# Fitting a minibinder to a pyridoxamine 5'-phosphate oxidase family protein

A threonine near the end of the target chain offers its backbone for hydrogen bonding, close to a helix with both oily and charged side chains. The target is a pyridoxamine 5'-phosphate oxidase family protein, and its partner is an 80-residue minibinder. All structures and binding effects here come from a computer model's assessment of the interface, not from measurement.

Target sequence: MDTILKSAINILEQNTLLTLTTVDKNQPCSCTAYYVFDEELNLYIWTDPQTLHCKNIERNPKVSVSIFNSGQEWGSFLQGLQTLGKAIVVSEKELTKAGNLYLQRYPQSSNFVKTPKDFHSEKFQSRIYKIELEKIKVLDEKIFGKEEFRELTIKRS

Starting binder: DDDDDDEVSPLEIAIELIRYRIENHGLTEMGLADLRHAADKLDEAELEELEESVVEFAAEYDEEHGEDYKEIIEEFFEER

The predicted pose of the binder on its target:
């Protein structure tokens, strides 16, 4: 619904860090990364392919993402996302899109990269990974009530 | 399941994101980029629905805030 989708977009806009969970067989692993997002609610992170979480993604692209403000006081109205999706390194066309989104959201990054393609230059170890969200659990207690969740399933294709 | 009210399509996401951008930041480069990216992926029927929805919202916003976003968005769709 419009209200649930608006809440999800607002939470994405008001935060900058995500927690990404990947799996090595039955072992979950988590990492923290800055993100940007696009008009299909794909997330993008800039992270080193040699890390444990990227090696996990190569073997199993299924991931989860949590996004929330860790400064929320105990007893306040909670706000956050719990999501399921798939992750993969971006294609050349996706690099241009994600790089532009990153430069627009984090203008200070222009001190390190000048064009979208520079995110994949040989100067950096990191590469952009796309996280295609498939299911989003939205916690927004000011809108939906205390201890209430709403769910979105993103229709791909 | 087509009857699931919690399912969202790419068109619905694009409409709500662009409305959110305009309402909170005005029509900026980021909002125009979102519009451009959505237009590149949607079919003609979806593009007509996107244009109708976003133009209508922009017109309401312009009236309240004294902006010209409707005109900018209409020009975007005419040039595609």

Initially, the binder's N-terminal loop pairs with the backbone of target T153 and K155. Its first helix lies against target L5, I9, N10 and E13, and its second passes target E39, E40 and Q104. Each candidate makes substitutions in the current lead, the best binder so far, and is compared with it.

## The loop and the two contact helices

What happens with D6->E, P10->A, E12->S and A14->R?

Prediction: The effect is negative. Binder E6 keeps the backbone bond to target T153 and adds one to E151, but brings its charge near target D2. Binder R14 gains a salt bridge to target E40, while positions 10 and 12 contribute little contact. Repulsion may offset the gains, though no substitution is tested alone.

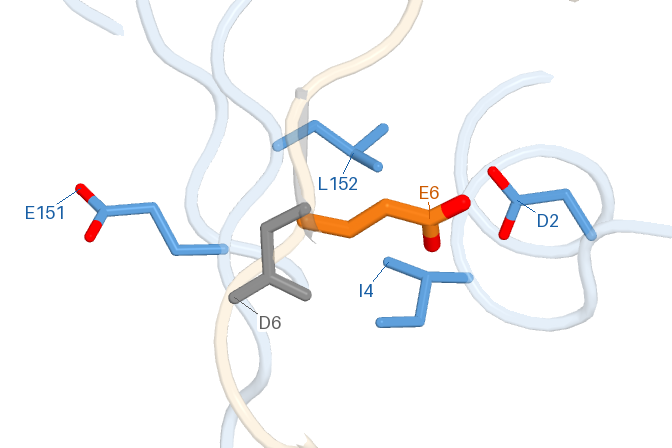
D6->E near target D2, E151 and L152, with the old side chain gray, the new one orange and target residues blue. Only one of the repeated predictions is pictured each time, with dashes for its possible hydrogen bonds; a bond that most other predictions lack is treated as absent in the text.

How does the binder fare with E12->Q, E16->D, E29->R and H37->Y?

Prediction: These diminish binding. The shorter D16 escapes repulsion from target D2 and hydrogen-bonds to its backbone, but stops packing on target K6. Binder Y37 keeps histidine's partners, and positions 12 and 29 remain peripheral. The contacts offer no clear explanation.

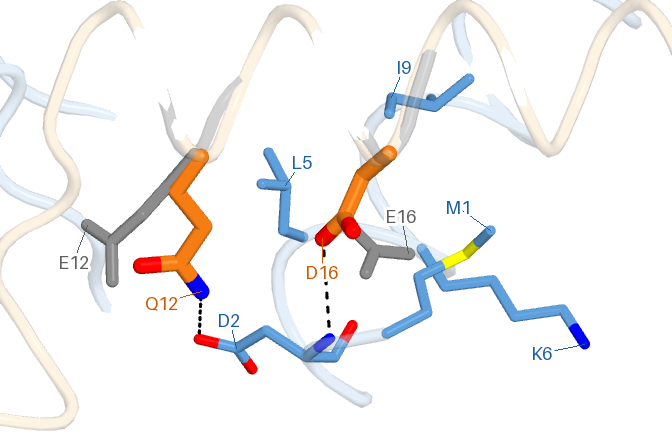
E16->D and E12->Q with target M1, D2, L5, K6 and I9.

What about A14->E with Y20->K?

Prediction: The effect is strongly negative, and no reliable complex emerges. In the lead, binder Y20 covers target I9, N10 and E13 and hydrogen-bonds to N10, a role lysine probably fills poorly. E14 could also put an acid beside target E39.

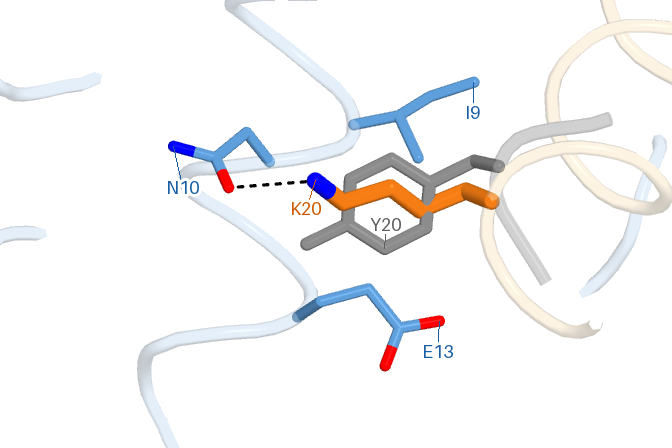
Y20->K beside target I9, N10 and E13.

Where do D5->E and H37->I take us?

Prediction: Binding weakens. Binder H37 rests against target E39 and K97, whereas isoleucine hardly reaches them. Position 5 loses only a glancing contact, so the lost packing at 37 is the likelier cause.

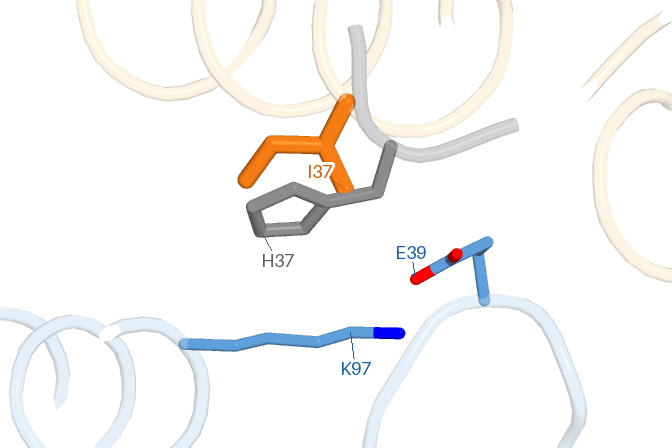
H37->I with target E39 and K97.

Suppose we make D1->S and D34->E?

Prediction: The pair boosts binding and becomes the current lead. Position 1 has no lasting target contact either way. Binder D34 sits close to the like charge of target E39, while E34 only brushes it, so the longer side chain plausibly moves its charge clear. Binder H25 also gains packing on target E13, although M30 draws away from target Q104 and R105.

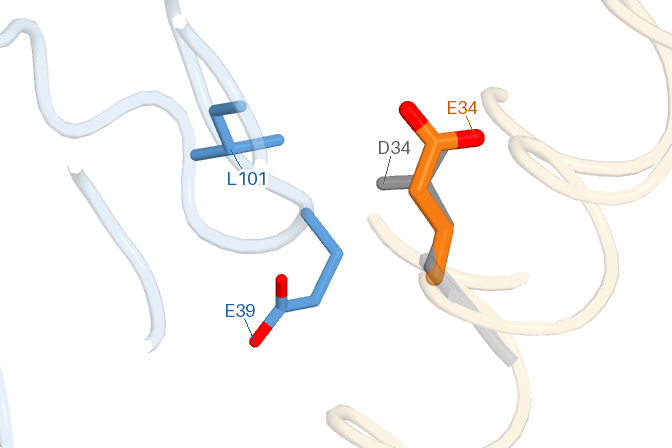
D34->E near target E39 and L101.

What follows from D4->E and D6->G?

Prediction: The effect is neutral, and the lead stays. Glycine keeps the backbone bond to target T153 and adds one to E151, while binder E4 merely grazes the target. This pairing evidently needs no side chain at position 6.

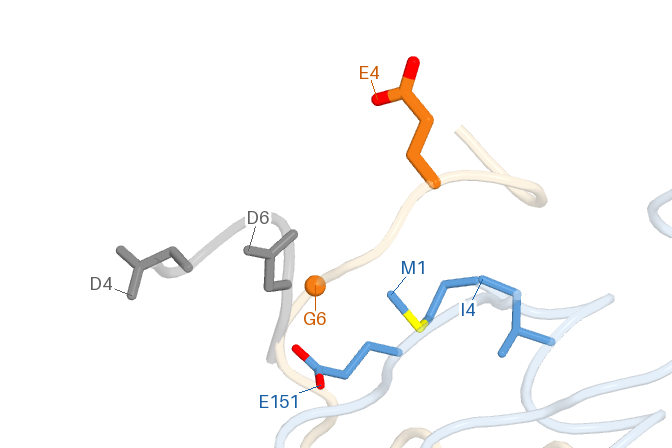
D6->G and D4->E with target M1, I4 and E151.

## The hydrophobic patch and its charged rim

How do I13->T and E16->F play out?

Prediction: They sharply diminish binding. Binder I13 packs on target L5, E40 and L41; threonine keeps L5 and L41 and hydrogen-bonds to the backbone of target E39. F16 removes the repulsion with target D2 and reaches I9, but binder E23 loses its salt bridge to target K6. A smaller, polar residue on this oily patch may be costly.

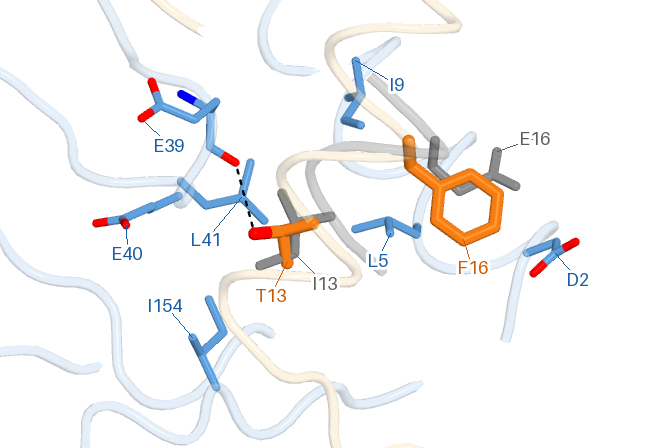
I13->T and E16->F around target D2, L5, I9, E39, E40 and L41.

What do E7->A, E12->Q, R21->G and K41->E do together?

Prediction: Their effect is heavily negative, leaving no dependable binding arrangement. In the lead, binder R21 and K41 form salt bridges with target E13 and E40, respectively. Glycine cannot make the first and may loosen the helix, while glutamate would repel the second partner.

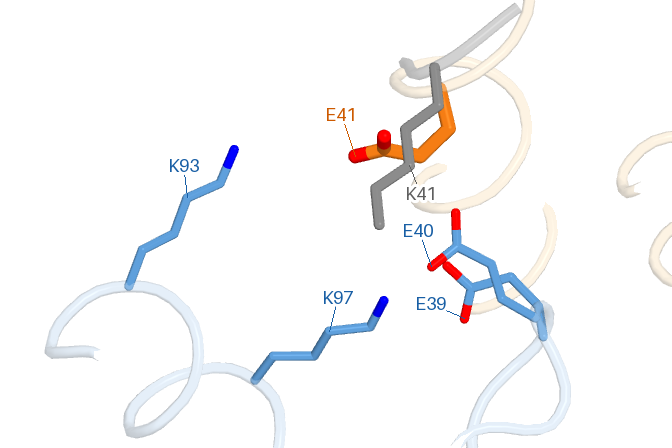
K41->E among target E39, E40, K93 and K97.

And E7->D with E23->L?

Prediction: This candidate binds less well. Binder D7 still packs on target T153 and adds K155, but L23 gives up the salt bridge to target K6, and binder H25 loses packing on target E13. The missing charge pair is a reasonable suspect.

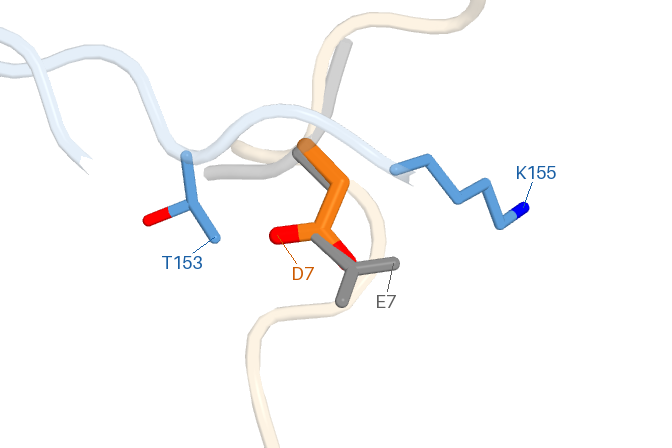
E7->D beside target T153 and K155.

What comes of E7->D, V8->A, L17->R and M30->L?

Prediction: Binding falls steeply, with no trustworthy placement. The lead's V8 packs on target M1 and I154, and its L17 on target I9 and E39. Shrinking one and charging the other probably disrupts the hydrophobic contact, though their shares cannot be separated.

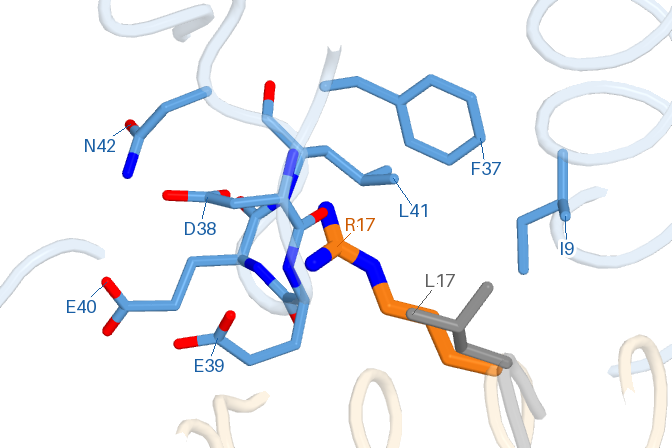
L17->R laid onto the earlier pose, near target I9, F37, E39 and L41.

How does the interface respond to I13->L and E34->R?

Prediction: The effect is strongly negative, and the docking becomes uncertain. Leucine is as oily as isoleucine but branches differently, so it may fit poorly against target L5 and L41. The charge reversal at 34, previously in faint contact with target E39, could also contribute.

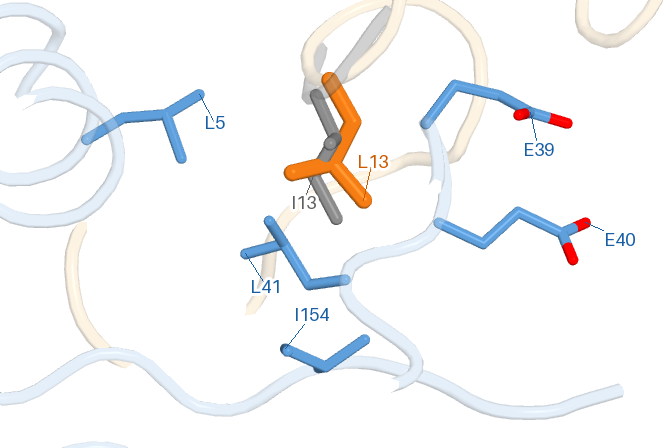
I13->L with target L5, E39, E40, L41 and I154.

What if we combine I13->K, E16->F, Y20->R and H37->W?

Prediction: Binding is greatly diminished, and no convincing complex forms. Lysine would bring charge to target L5 and L41, while arginine removes the ring lying on target I9 and N10. Either could do harm, as could the added bulk at 16 and 37.

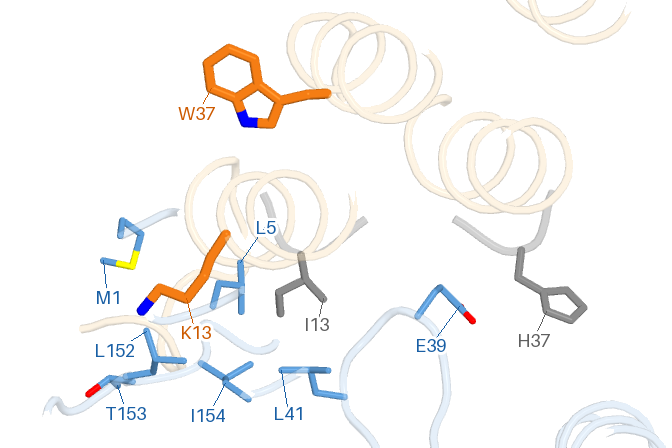
H37->W and I13->K laid onto the earlier pose, with target L5, E39, L41 and I154.

## The strand edge and the flanks

What is the effect of D6->G, E12->D, M30->Q and V54->L?

Prediction: It is positive, and this candidate becomes the current lead. Binder Q30 packs on target Q104, which methionine only skimmed, and binder K41 adds a salt bridge to target E39. G6 keeps its backbone bond to target T153, D12 stays marginal, and L54 makes no consistent target contact. A polar partner may suit target Q104, but the credit belongs to the set.

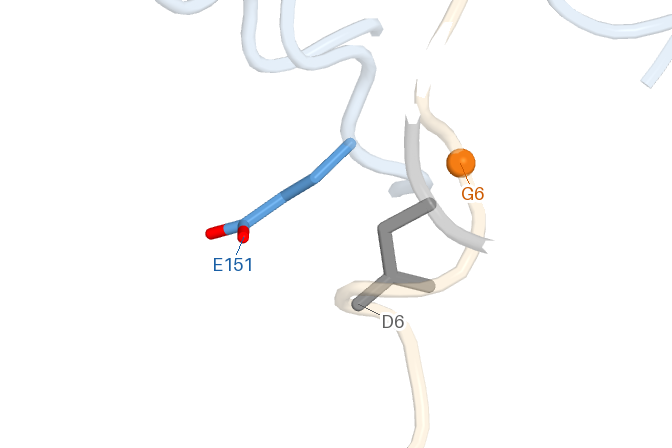
D6->G near target E151.

What should we expect from E7->V and E44->P?

Prediction: Binding is essentially unchanged, so the lead stands. Valine loosens position 7's packing on target T153, and position 44 stays off the interface. That packing appears dispensable.

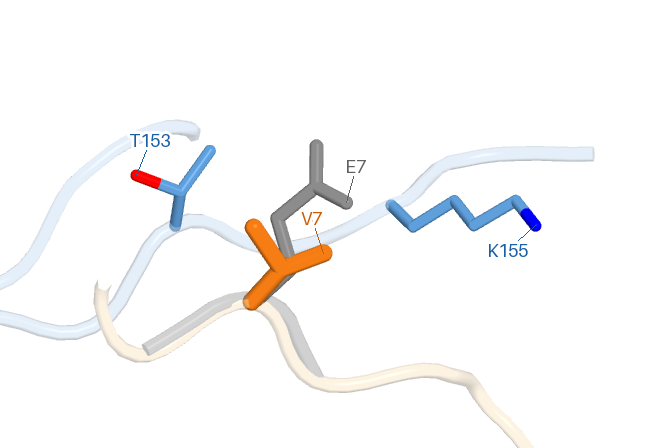
E7->V with target T153 and K155.

How about R19->K and H37->N?

Prediction: The effect is neutral, and neither is kept. Binder K19 loses arginine's salt bridge to target D2, and N37 packs on target E39 but no longer K97. Neither lost contact seems essential.

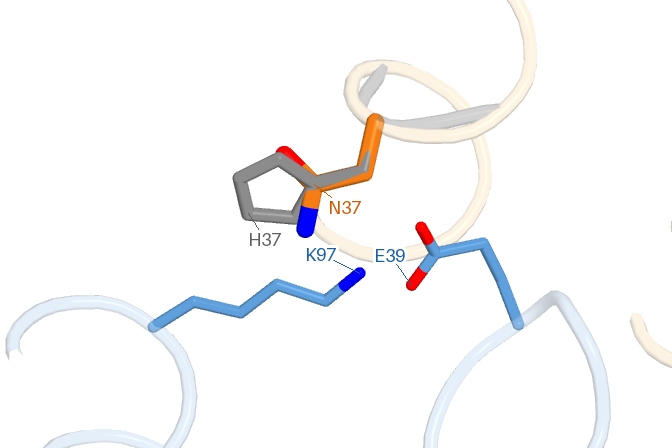
H37->N beside target E39 and K97.

What do G6->N, E7->D, V8->I and E29->D bring?

Prediction: Binding stays about level, and the lead holds. Binder I8 extends its packing to target L5 and L152, N6 hydrogen-bonds to the backbone of target E151, and D7 forms a salt bridge with target K155. Position 29 stays clear, while binder K41 loses its bridge to target E39. Extra contacts need not improve the prediction.

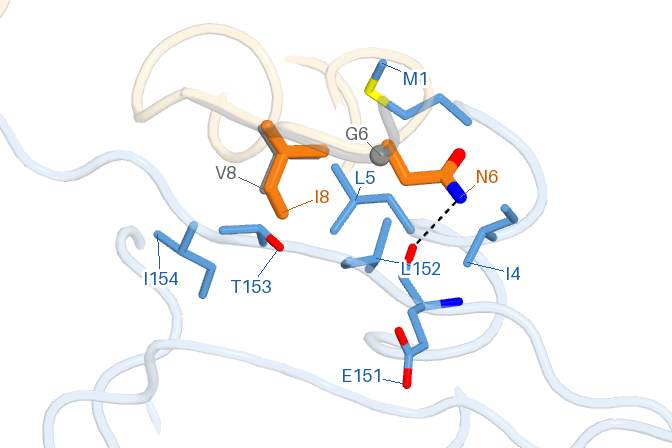
V8->I and G6->N among target M1, L5, E151, L152, T153 and I154.

Where do E7->I, E16->R, E29->R and K41->R leave us?

Prediction: The net effect is negative. Binder R16 turns repulsion from target D2 into a salt bridge, but approaches the like charge of target K6, perhaps exchanging one conflict for another. R41 keeps lysine's bridges, I7 loosens from target T153, and R29 remains away from the target.

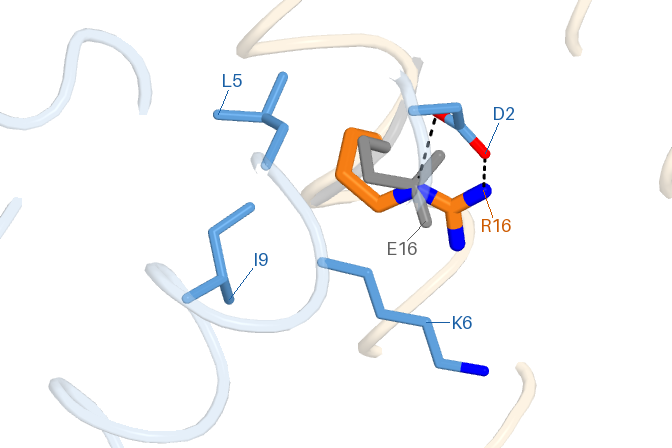
E16->R with target D2, L5, K6 and I9.

What happens under E7->D, P10->Y, E16->D and R21->L?

Prediction: Binding drops severely, and the binder docks differently. Its Y10 now meets target K123, and D16 meets target N111. Leucine cannot replace binder R21's salt bridge to target E13, which may help hold the original position.

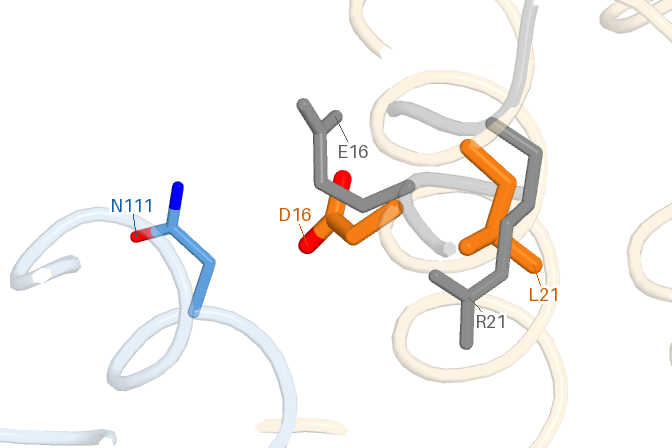
E16->D and R21->L with target N111, the old binder laid onto the new pose.

How do G6->E, Q30->F, A33->Q and A39->D compare with the lead?

Prediction: They diminish binding. Binder F30 adds packing on target L101, while positions 33 and 39 make no regular target contact. E6 again sits near the like charge of target D2, and binder K41 loses its bridge to target E39; both could outweigh the added packing.

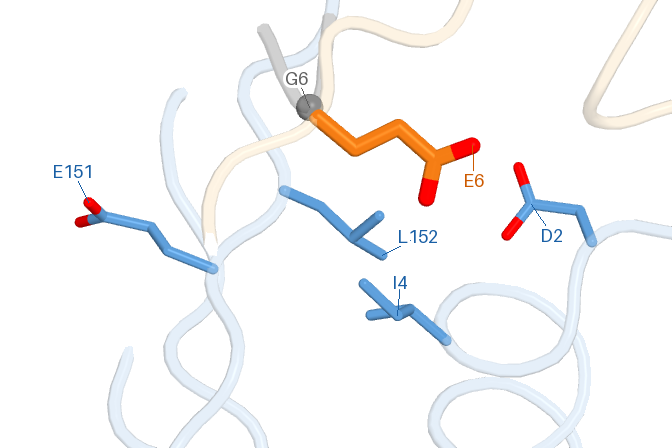
G6->E near target D2, I4, E151 and L152.

## The whole interface

The best design carries D1->S, D6->G, E12->D, M30->Q, D34->E and V54->L. It is predicted to bind far better than the starting binder, with a confidently modelled interface.

Final binder: SDDDDGEVSPLDIAIELIRYRIENHGLTEQGLAELRHAADKLDEAELEELEESLVEFAAEYDEEHGEDYKEIIEEFFEER

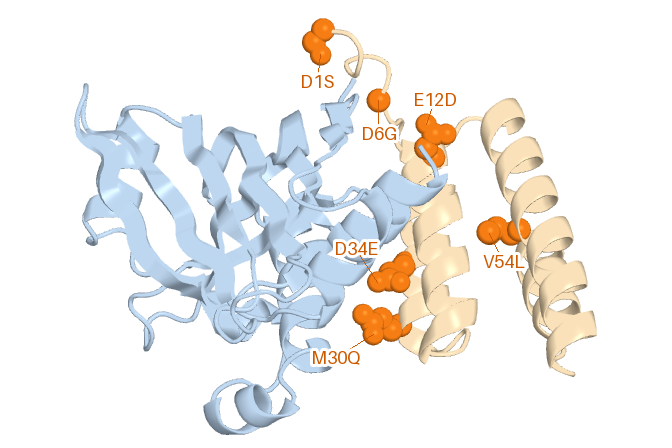
The final complex, target pale blue and binder pale orange, with side chains that differ from the start as orange spheres.

What does this target want? Because substitutions come in groups, each preference is an inference. The predictions favor backbone pairing from binder positions 6 and 8 to target T153 and K155, with valine or isoleucine at 8. They favor hydrophobic I13 and L17 against target L5, L41 and I9, and aromatic Y20 over target I9 and N10.

Around that core, they favor binder R21 facing target E13, E23 facing target K6, and a positive residue at 41 facing target E39 and E40. Q30 and E34 accompany the predicted gains, and histidine or asparagine suits 37. They disfavor glutamate at 6, charge on the hydrophobic patch, and replacing I13, even with leucine. Binder E16 is best retained despite the nearby target D2, since every candidate replacing it is predicted to bind less well.